# Side-chain changes in a minibinder for an Enterococcus MerR-type protein

The target is an HTH merR-type domain-containing protein from Enterococcus.

Target sequence: MKTYRTAEVANIVGLHPNTIRRYEEWELIPIPPRAENGYRVFTDYHIETIKIAQVAFQIEVLQSGLRLTMVEMVKAVARYDFEEAQSLLDRYLELVDQEIADAHDVINVAEELLAGKTEDEPLLLTRSEAAEYLGVTSEALRNWERNGLLTIKRSKNNYRTYDNEDIKRLKIIRTLRSAKYSLAAILRMLNAIDQEKQDTIKTLLNPTDPDDSIITACDNLIDSLEKAKSNARELKTQVVEMQERFFN

Starting binder: SDEELLQELIADPEIGKANYIALLVYLHNSPDGNSEEVERDVDRMMQAFKEGKKEELAEAIIEIMKKHGLR

Co-folded model of the target and the binder:
């Protein structure tokens, strides 16, 4: 079995030697045994596990739970647990598929609302006025705000005001609630969209540029998730190949 | 939002650690992965993690993601 020193591994994978030590500390590779002189002894398995981690994290996903699942997958490979690694990749793909489906639901709801809309008048409403306008209770609006579904700005007099973009977002929330989505599910959907724009929710709902619309943000999110899906499928193949190479 | 991600990272230490690891691997794998800027960003996160400063770590993760165009 061919062995390598830390500097050789670092050169092969294109990383600094200190980064190889960090992979060990993070349990992303098996603990390398030590030679009599105290040097770390790496094998081809260590090199291939580092490469798995590089592929696993080359696609940035917006959801922190997807990152957790992927970190646990690489740790499973580092523990020689290929069954667990494949199970975690399957879970990752299932979560990505769910996010894609949720983004499509938001698009469908947004398209239905736009198709029914003839003209937007400028609005600046109090909470009670917004509740009446939307046909919901003020308590529902407060509950949605408390659960993070909407961040509203305050006027100079420090009371809540709802503009046209707030009302558009509230209509989406109302429609999804009517379709029996939980507040947690709606929050997850809207957070994924907000993260794609890297701005406030109000910026995402601002229609000044068609490229900034909620439909465009959902399309961009779906594109990113399809890339993550393709990457995870590649990892499933690489994990199978690794298991076959090292454990027949 | 940034505030929602911050609260998620603080509320579950395993999610915070996983995001920290994922970001460090991503940064080191980038074309500028050996730059002084990346090393400072890495050292900042590692120090906050080592000292158990959950809020400081979560803030650093978000700020560093934004600096590198990941949010």
């Amino acid at each position: 079995m061919k062995t390598y020193r830390t500097a050789e591994v670092a050169n092969i994978v294109g990383l600094h030697p200190n980064t190889i030590r960090r992979y060990e500390e993070w349990e992303l590779i098996p603990i390398p045994p030590r030679a009599e002189n105290g040097y770390r002894v790496f094998t081809d398995y260590h090199i291939e596990t580092i490469k798995i981690a590089q592929v696993a994290f080359q696609i940035e996903v917006l959801q922190s739970g997807l990152r957790l699942t992927m970190v646990e997958m690489v740790k499973a490979v580092a523990r020689y647990d290929f069954e667990e690694a494949q199970s975690l990749l399957d879970r990752y793909l299932e979560l990505v598929d769910q996010e894609i489906a949720d983004a499509h639901d938001v698009i469908n709801v947004a398209e239905e609302l736009l198709a029914g809309k003839t003209e937007d008048e400028p609005l600046l409403l109090t909470r009670s006025e917004a509740a009446e306008y939307l046909g919901v209770t003020s308590e529902a609006l407060r509950n949605w705000e408390r659960n993070g579904l909407l961040t509203i700005k305050r006027s100079k007099n420090n009371y809540r005001t709802y503009d046209n973009e707030d009302i558009k977002r509230l209509k989406i929330i109302r429609t999804l609630r009517s379709a029996k989505y939980s507040l947690a599910a709606i929050l997850r959907m809207l957070n994924a969209i907000d993260q794609e724009k890297q701005d406030t929710i109000k910026t995402l709902l601002n229609p000044t540029d068609p490229d900034d619309s909620i439909i465009t943000a959902c399309d961009n999110l779906i594109d990113s998730l399809e890339k993550a899906k393709s990457n995870a499928r590649e990892l499933k193949t690489q994990v199978v190949e690794m298991q076959e190479r090292f454990f027949n | 939002s940034d505030e929602e991600l911050l609260q998620e990272l603080i509320a579950d230490p395993e999610i915070g650690k996983a995001n920290y690891i994922a970001l460090l691997v991503y940064l080191h794998n980038s074309p500028d992965g050996n730059s002084e800027e990346v090393e400072r960003d890495v050292d900042r996160m590692m120090q906050a993690f080592k000292e158990g400063k959950k809020e400081e770590l979560a803030e650093a993760i978000i700020e560093i993601m934004k600096k590198h165009g990941l949010r």

Every structure and binding outcome here is a computed prediction, and none has been measured.

## Trial 1: Val25→Ser and Arg40→Lys

Binder Val25, in helix 2, rests against target Tyr23 and Phe57, while Arg40, in helix 3, has no steady contact. This variant is predicted to bind less tightly than the starting design, which remains the running best. No reliable binding pose emerges. Putting a polar serine against two aromatic rings is the likelier cause, though neither change is tested separately.

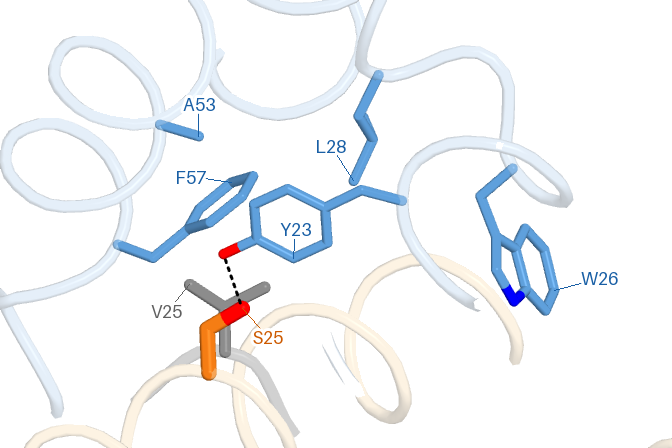
Val25→Ser, with the old side chain gray, the new one orange, and target residues including Tyr23 and Phe57 blue. Throughout, dashed lines are the polar contacts of just the one model drawn; the text goes by what most predictions agree on, which may be fewer bonds.

## Trial 2: Ala22→Leu

Ala22, in binder helix 2, tucks against target Phe57 and Arg67. What leucine produces is much weaker predicted binding, so alanine stays. The binder can no longer be placed with confidence, which suggests there is room for a methyl group and little more.

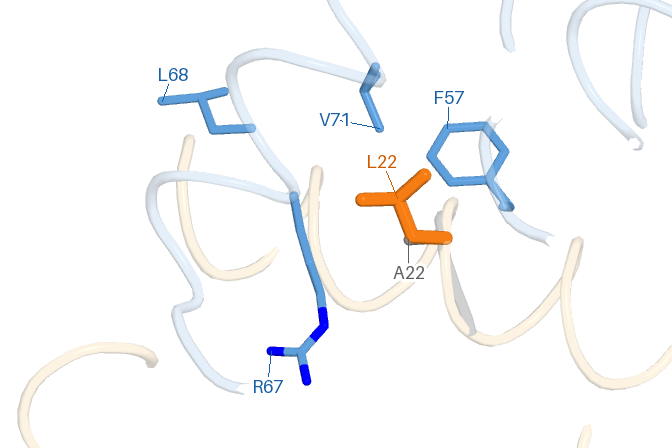
Ala22→Leu, laid onto the earlier pose, beside target Phe57, Arg67, Leu68 and Val71.

## Trial 3: Met65→Glu

Met65, in binder helix 4, only grazes target Glu60 and Arg67. In the prediction, the glutamate variant looks like a far better binder, and it becomes the running best.

Glu65 forms a salt bridge with target Arg67, plausibly anchoring helix 4 where a neutral side chain offered little. The pose also shifts, bringing binder Tyr20 onto target Trp26 and binder Arg71 onto target Leu62, albeit near the like-charged Arg67.

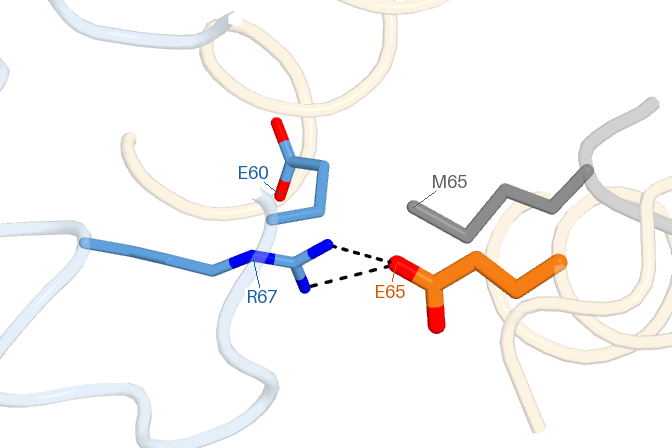
Met65→Glu with target Glu60 and Arg67.

## Trial 4: Leu24→Ala

Leu24, in binder helix 2, touches target Trp26 in the starting design but has no steady partner in the running best. Taken alone, the alanine variant is expected to bind far more tightly, and it is carried forward.

Ala24 now sits against Trp26, which also gains packing from binder Val25 and a hydrogen bond from binder Tyr20. Farther along, binder Asn34 hydrogen-bonds to the backbone of target His16. The smaller side chain probably lets the helix settle around the tryptophan.

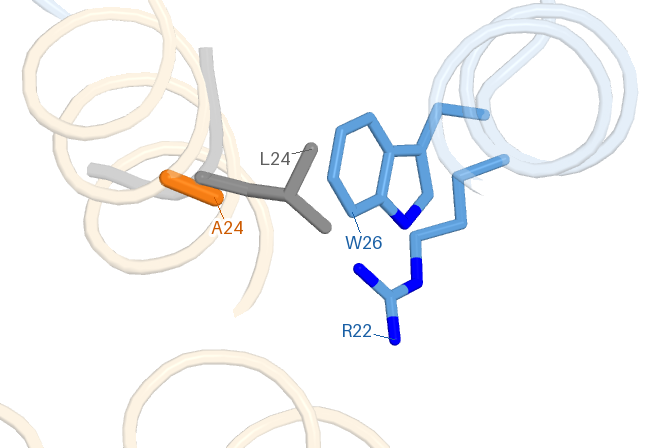
Leu24→Ala with target Arg22 and Trp26.

## Trial 5: Asn19→Phe

Asn19, in binder helix 2, hydrogen-bonds to target Ser64 and Arg67. Phenylalanine leaves predicted binding essentially unaltered and is not kept. The ring lies against the same two residues, so packing may make up for the lost hydrogen bonds.

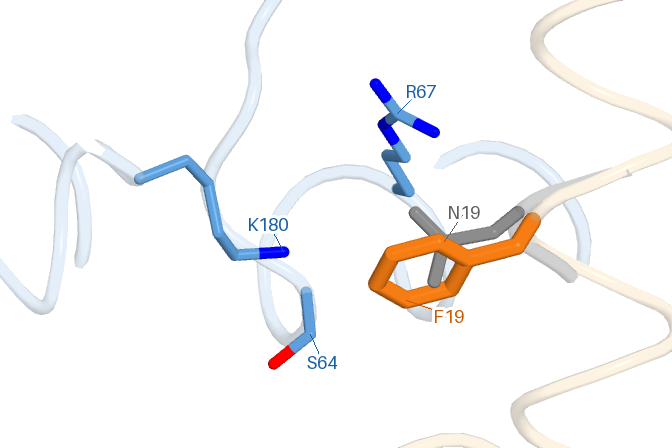
Asn19→Phe, with the old binder laid onto the new pose, near target Ser64, Arg67 and Lys180.

## Trial 6: Asn19→Ser

The same binder asparagine, bonded to target Ser64 and Arg67, becomes a smaller polar residue. As modelled, this looks like neither a better nor a worse binder, and Asn19 stays. Ser19 touches Arg67 but makes neither hydrogen bond, suggesting that those bonds add little net benefit.

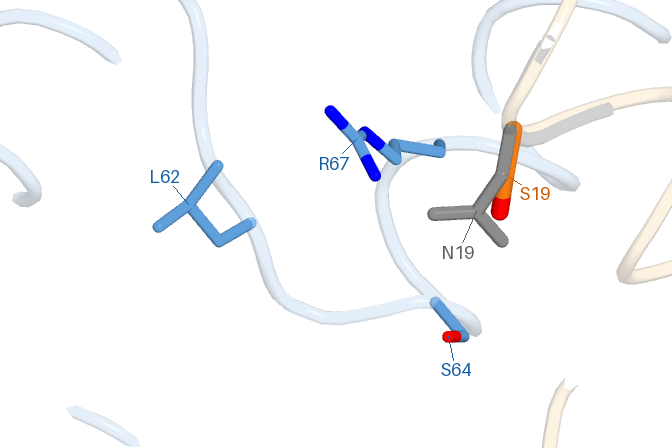
Asn19→Ser with target Leu62, Ser64 and Arg67.

## Trial 7: Leu23→Arg

Leu23, in binder helix 2, just brushes target Arg67. The arginine variant is predicted to bind less tightly than the running best and is dropped. Arg23 puts a positive charge beside Arg67, and binder Ile15 loses contact with target Ser64 and Leu68. Repulsion is a likely cause, and the loss of a nonpolar side chain may contribute.

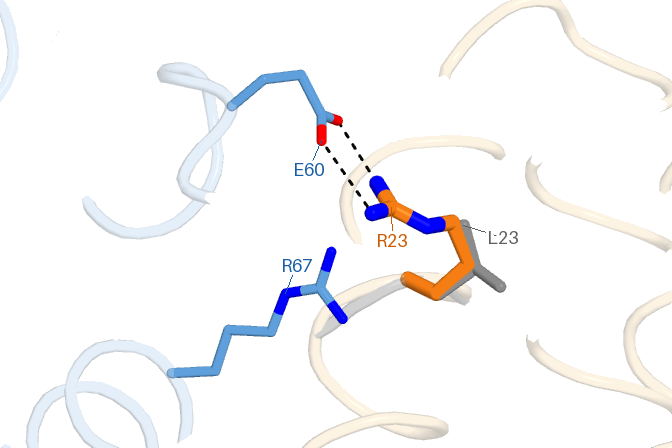
Leu23→Arg, with the old binder laid onto the new pose, near target Glu60 and Arg67.

## Trial 8: Asn19→Val

Binder Asn19 trades the amide that bonds to target Ser64 and Arg67 for a branched hydrocarbon. What this produces is roughly unaltered computed binding, so the running best stands. Val19 rests on both residues. With aromatic, small polar and aliphatic replacements all faring alike, the position appears permissive.

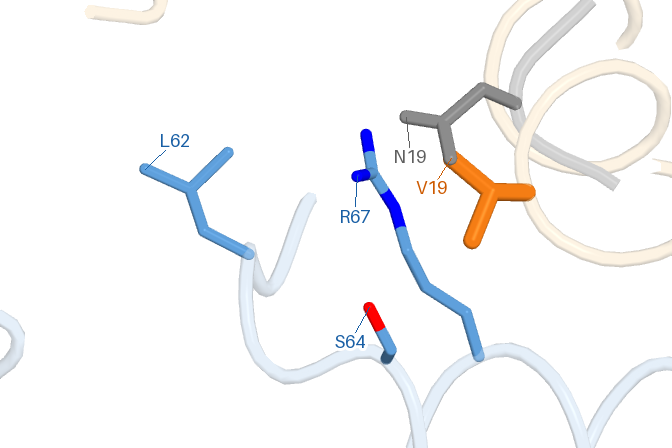
Asn19→Val with target Leu62, Ser64 and Arg67.

## Trial 9: Lys17→Ile and Ala24→Ile

In binder helix 2, Lys17 lies near the like-charged target Lys75, and Ala24 meets target Trp26. The modelled variant looks like a far worse binder and is discarded.

Ile17 has no steady contact. Ile24 still touches Trp26, but the tryptophan loses its hydrogen bond with binder Tyr20 and its packing with binder Val25. Both arrived with Leu24→Ala, so bulk at 24 is the likelier problem, although the pairing prevents firm blame.

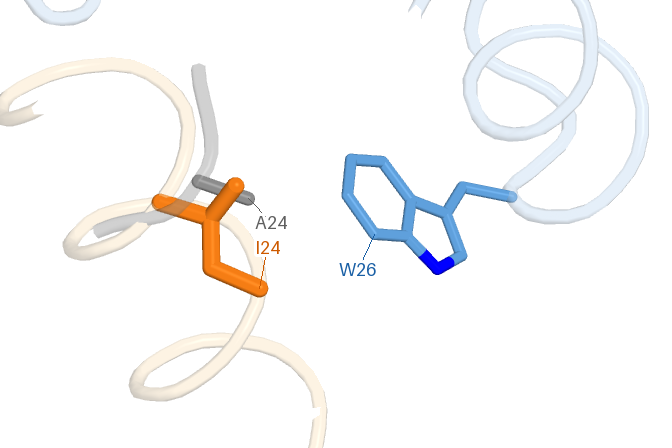
Ala24→Ile with target Trp26.

## Trial 10: Lys50→Arg

Lys50, in binder helix 3, forms a salt bridge with target Glu25. Going by the prediction, the arginine variant may well bind as tightly as the running best, which keeps its lysine. Arg50 makes the same bridge, so either positive side chain seems to serve.

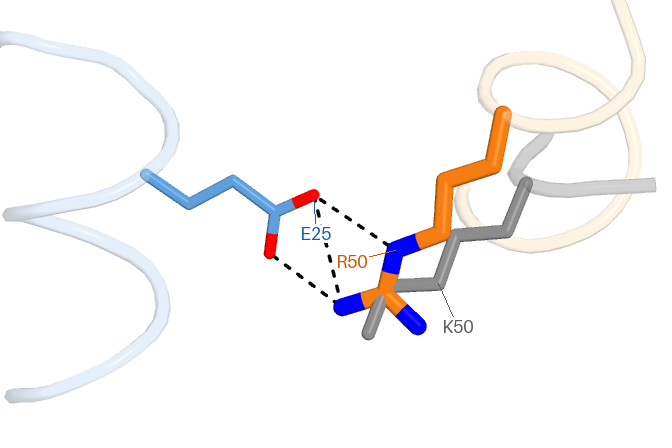
Lys50→Arg with target Glu25.

## Trial 11: Ala24→Lys and Leu70→Gln

Binder Ala24 contacts target Trp26, and Leu70, in the binder's terminal loop, leans on target Glu60. Together these changes produce much weaker predicted binding, and neither is kept. There is no dependable pose from which to read contacts. A long lysine could crowd Trp26, consistent with the other large residues at 24, but losing Leu70 may also matter.

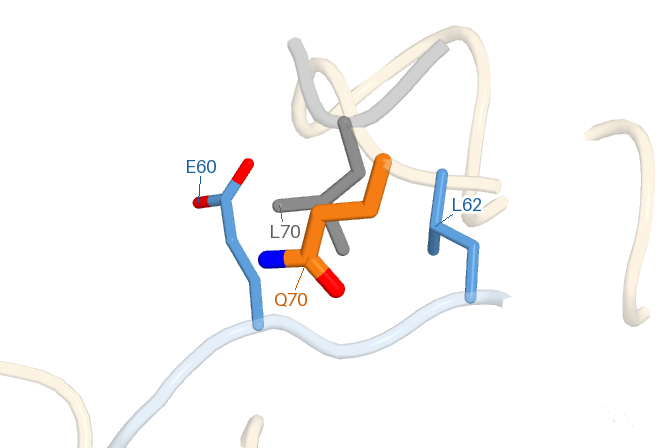
Leu70→Gln, laid onto the earlier pose, beside target Glu60 and Leu62.

## Trial 12: Asn29→His

Asn29, in binder helix 2, hydrogen-bonds to both the side chain and backbone of target Gln54. The histidine variant looks neither better nor worse in the prediction, so Asn29 remains. His29 touches target Leu15 and Gln54 and hydrogen-bonds to target Tyr23 instead, apparently an even trade.

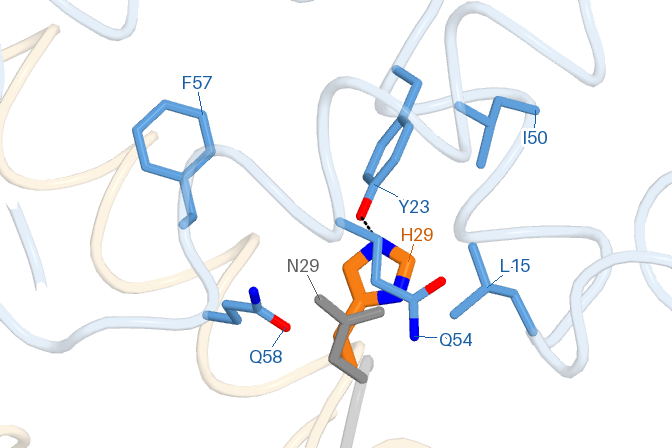
Asn29→His with target residues including Leu15, Tyr23 and Gln54.

## Trial 13: Leu5→Tyr and Glu39→Gln

Leu5, in binder helix 1, has no steady contact, while Glu39, in helix 3, forms a salt bridge with target Arg22. This variant is predicted to bind more tightly, and both changes enter the running best.

Tyr5 hydrogen-bonds to target Arg67. Gln39 holds target Arg22 through side-chain and backbone hydrogen bonds and touches target His16, while binder Asn34 settles against target Leu15 and His16. The gain could come from tyrosine's longer, polar reach, from the rearrangement around Gln39, or from both.

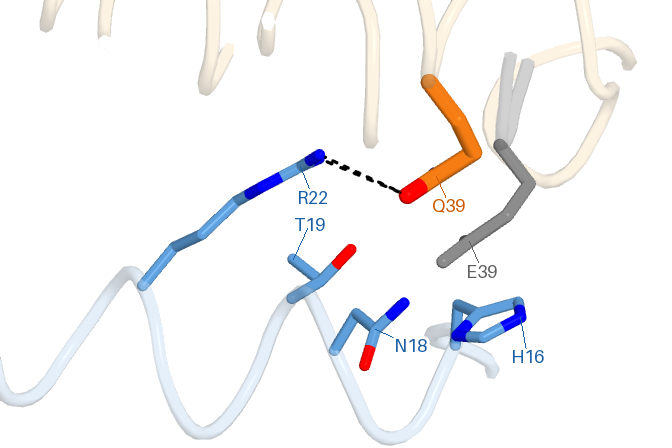
Glu39→Gln with target His16, Asn18, Thr19 and Arg22.

## Trial 14: Tyr26→His and Gln39→Glu

Tyr26, in binder helix 2, lies against target Gln58 and Glu60 and hydrogen-bonds to the latter. Binder Gln39 engages target His16 and Arg22. The pair leaves computed binding about the same and is not adopted.

His26 still touches Glu60 and bonds to the backbone of target Phe57, while Glu39 regains its salt bridge. This hints that Tyr5 matters more in the preceding gain, though His26 could be masking a cost of reversing the change at 39.

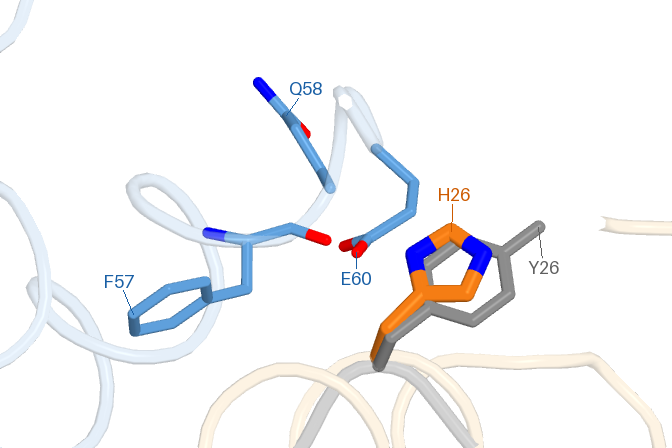
Tyr26→His with target Phe57, Gln58 and Glu60.

## Trial 15: Glu65→Asp

Glu65, in binder helix 4, makes a salt bridge with target Arg67. As modelled, the aspartate variant looks like a worse binder, so glutamate stays. The bridge survives, but binder Ile15 and Asn19 lose their contacts with target Ser64. Being one methylene shorter, aspartate may reach Arg67 only by pulling the binder into a poorer fit.

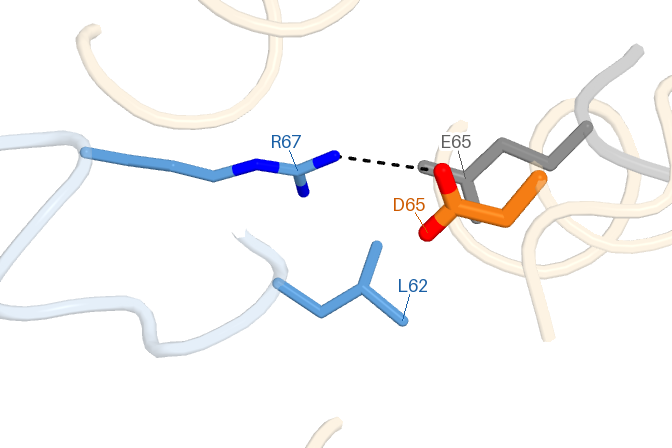
Glu65→Asp with target Leu62 and Arg67.

## Trial 16: Glu4→Lys and Leu23→His

Glu4, in binder helix 1, makes glancing contact with target Gly148 and Asn191, as binder Leu23 does with target Arg67. The variant is expected to bind less tightly than the running best and is set aside.

Lys4 stays peripheral, His23 presses on Arg67, and binder Glu8 and Asn34 lose hydrogen bonds to target Ser64 and Gly14, respectively. A polar residue at 23 may again be unfavorable, but the contacts do not single out either change.

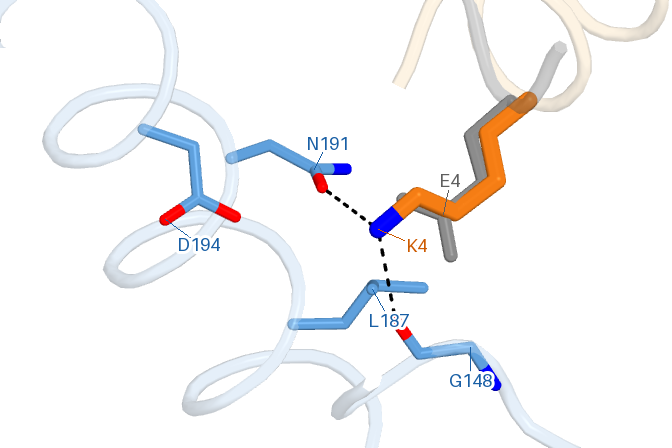
Glu4→Lys with target Gly148, Leu187, Asn191 and Asp194.

## What the target wants from a binder

The best design overall comes from trial 13. It carries Leu5→Tyr, Leu24→Ala, Glu39→Gln and Met65→Glu, and is predicted to bind far better than the start, with a confidently modelled interface.

Final binder: SDEEYLQELIADPEIGKANYIALAVYLHNSPDGNSEEVQRDVDRMMQAFKEGKKEELAEAIIEIEKKHGLR

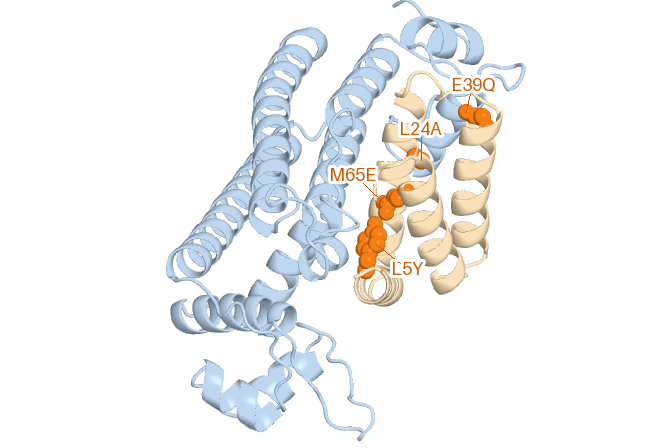
The final complex, with the target pale blue, the binder pale orange and the changed side chains as orange spheres.

The predictions favor a close fit of binder helix 2 against target Tyr23, Trp26 and Phe57. That means alanine at binder positions 22 and 24, probably a nonpolar residue such as valine at 25, and Tyr20 and Ile21 alongside the tryptophan.

Around this patch, they favor partners for the target's charges. Target Arg67 pairs with binder Glu65, preferred over aspartate, and also bonds to binder Tyr5. Target Arg22 takes binder Asp43 plus glutamine or glutamate at 39, and target Glu25 accepts lysine or arginine at binder position 50. Binder position 19 tolerates varied chemistry, and 29 accepts histidine.

On the binder, the predictions argue against bulk at 22 or 24, positive charge at 23 beside target Arg67 and, less certainly, a small polar residue at 25.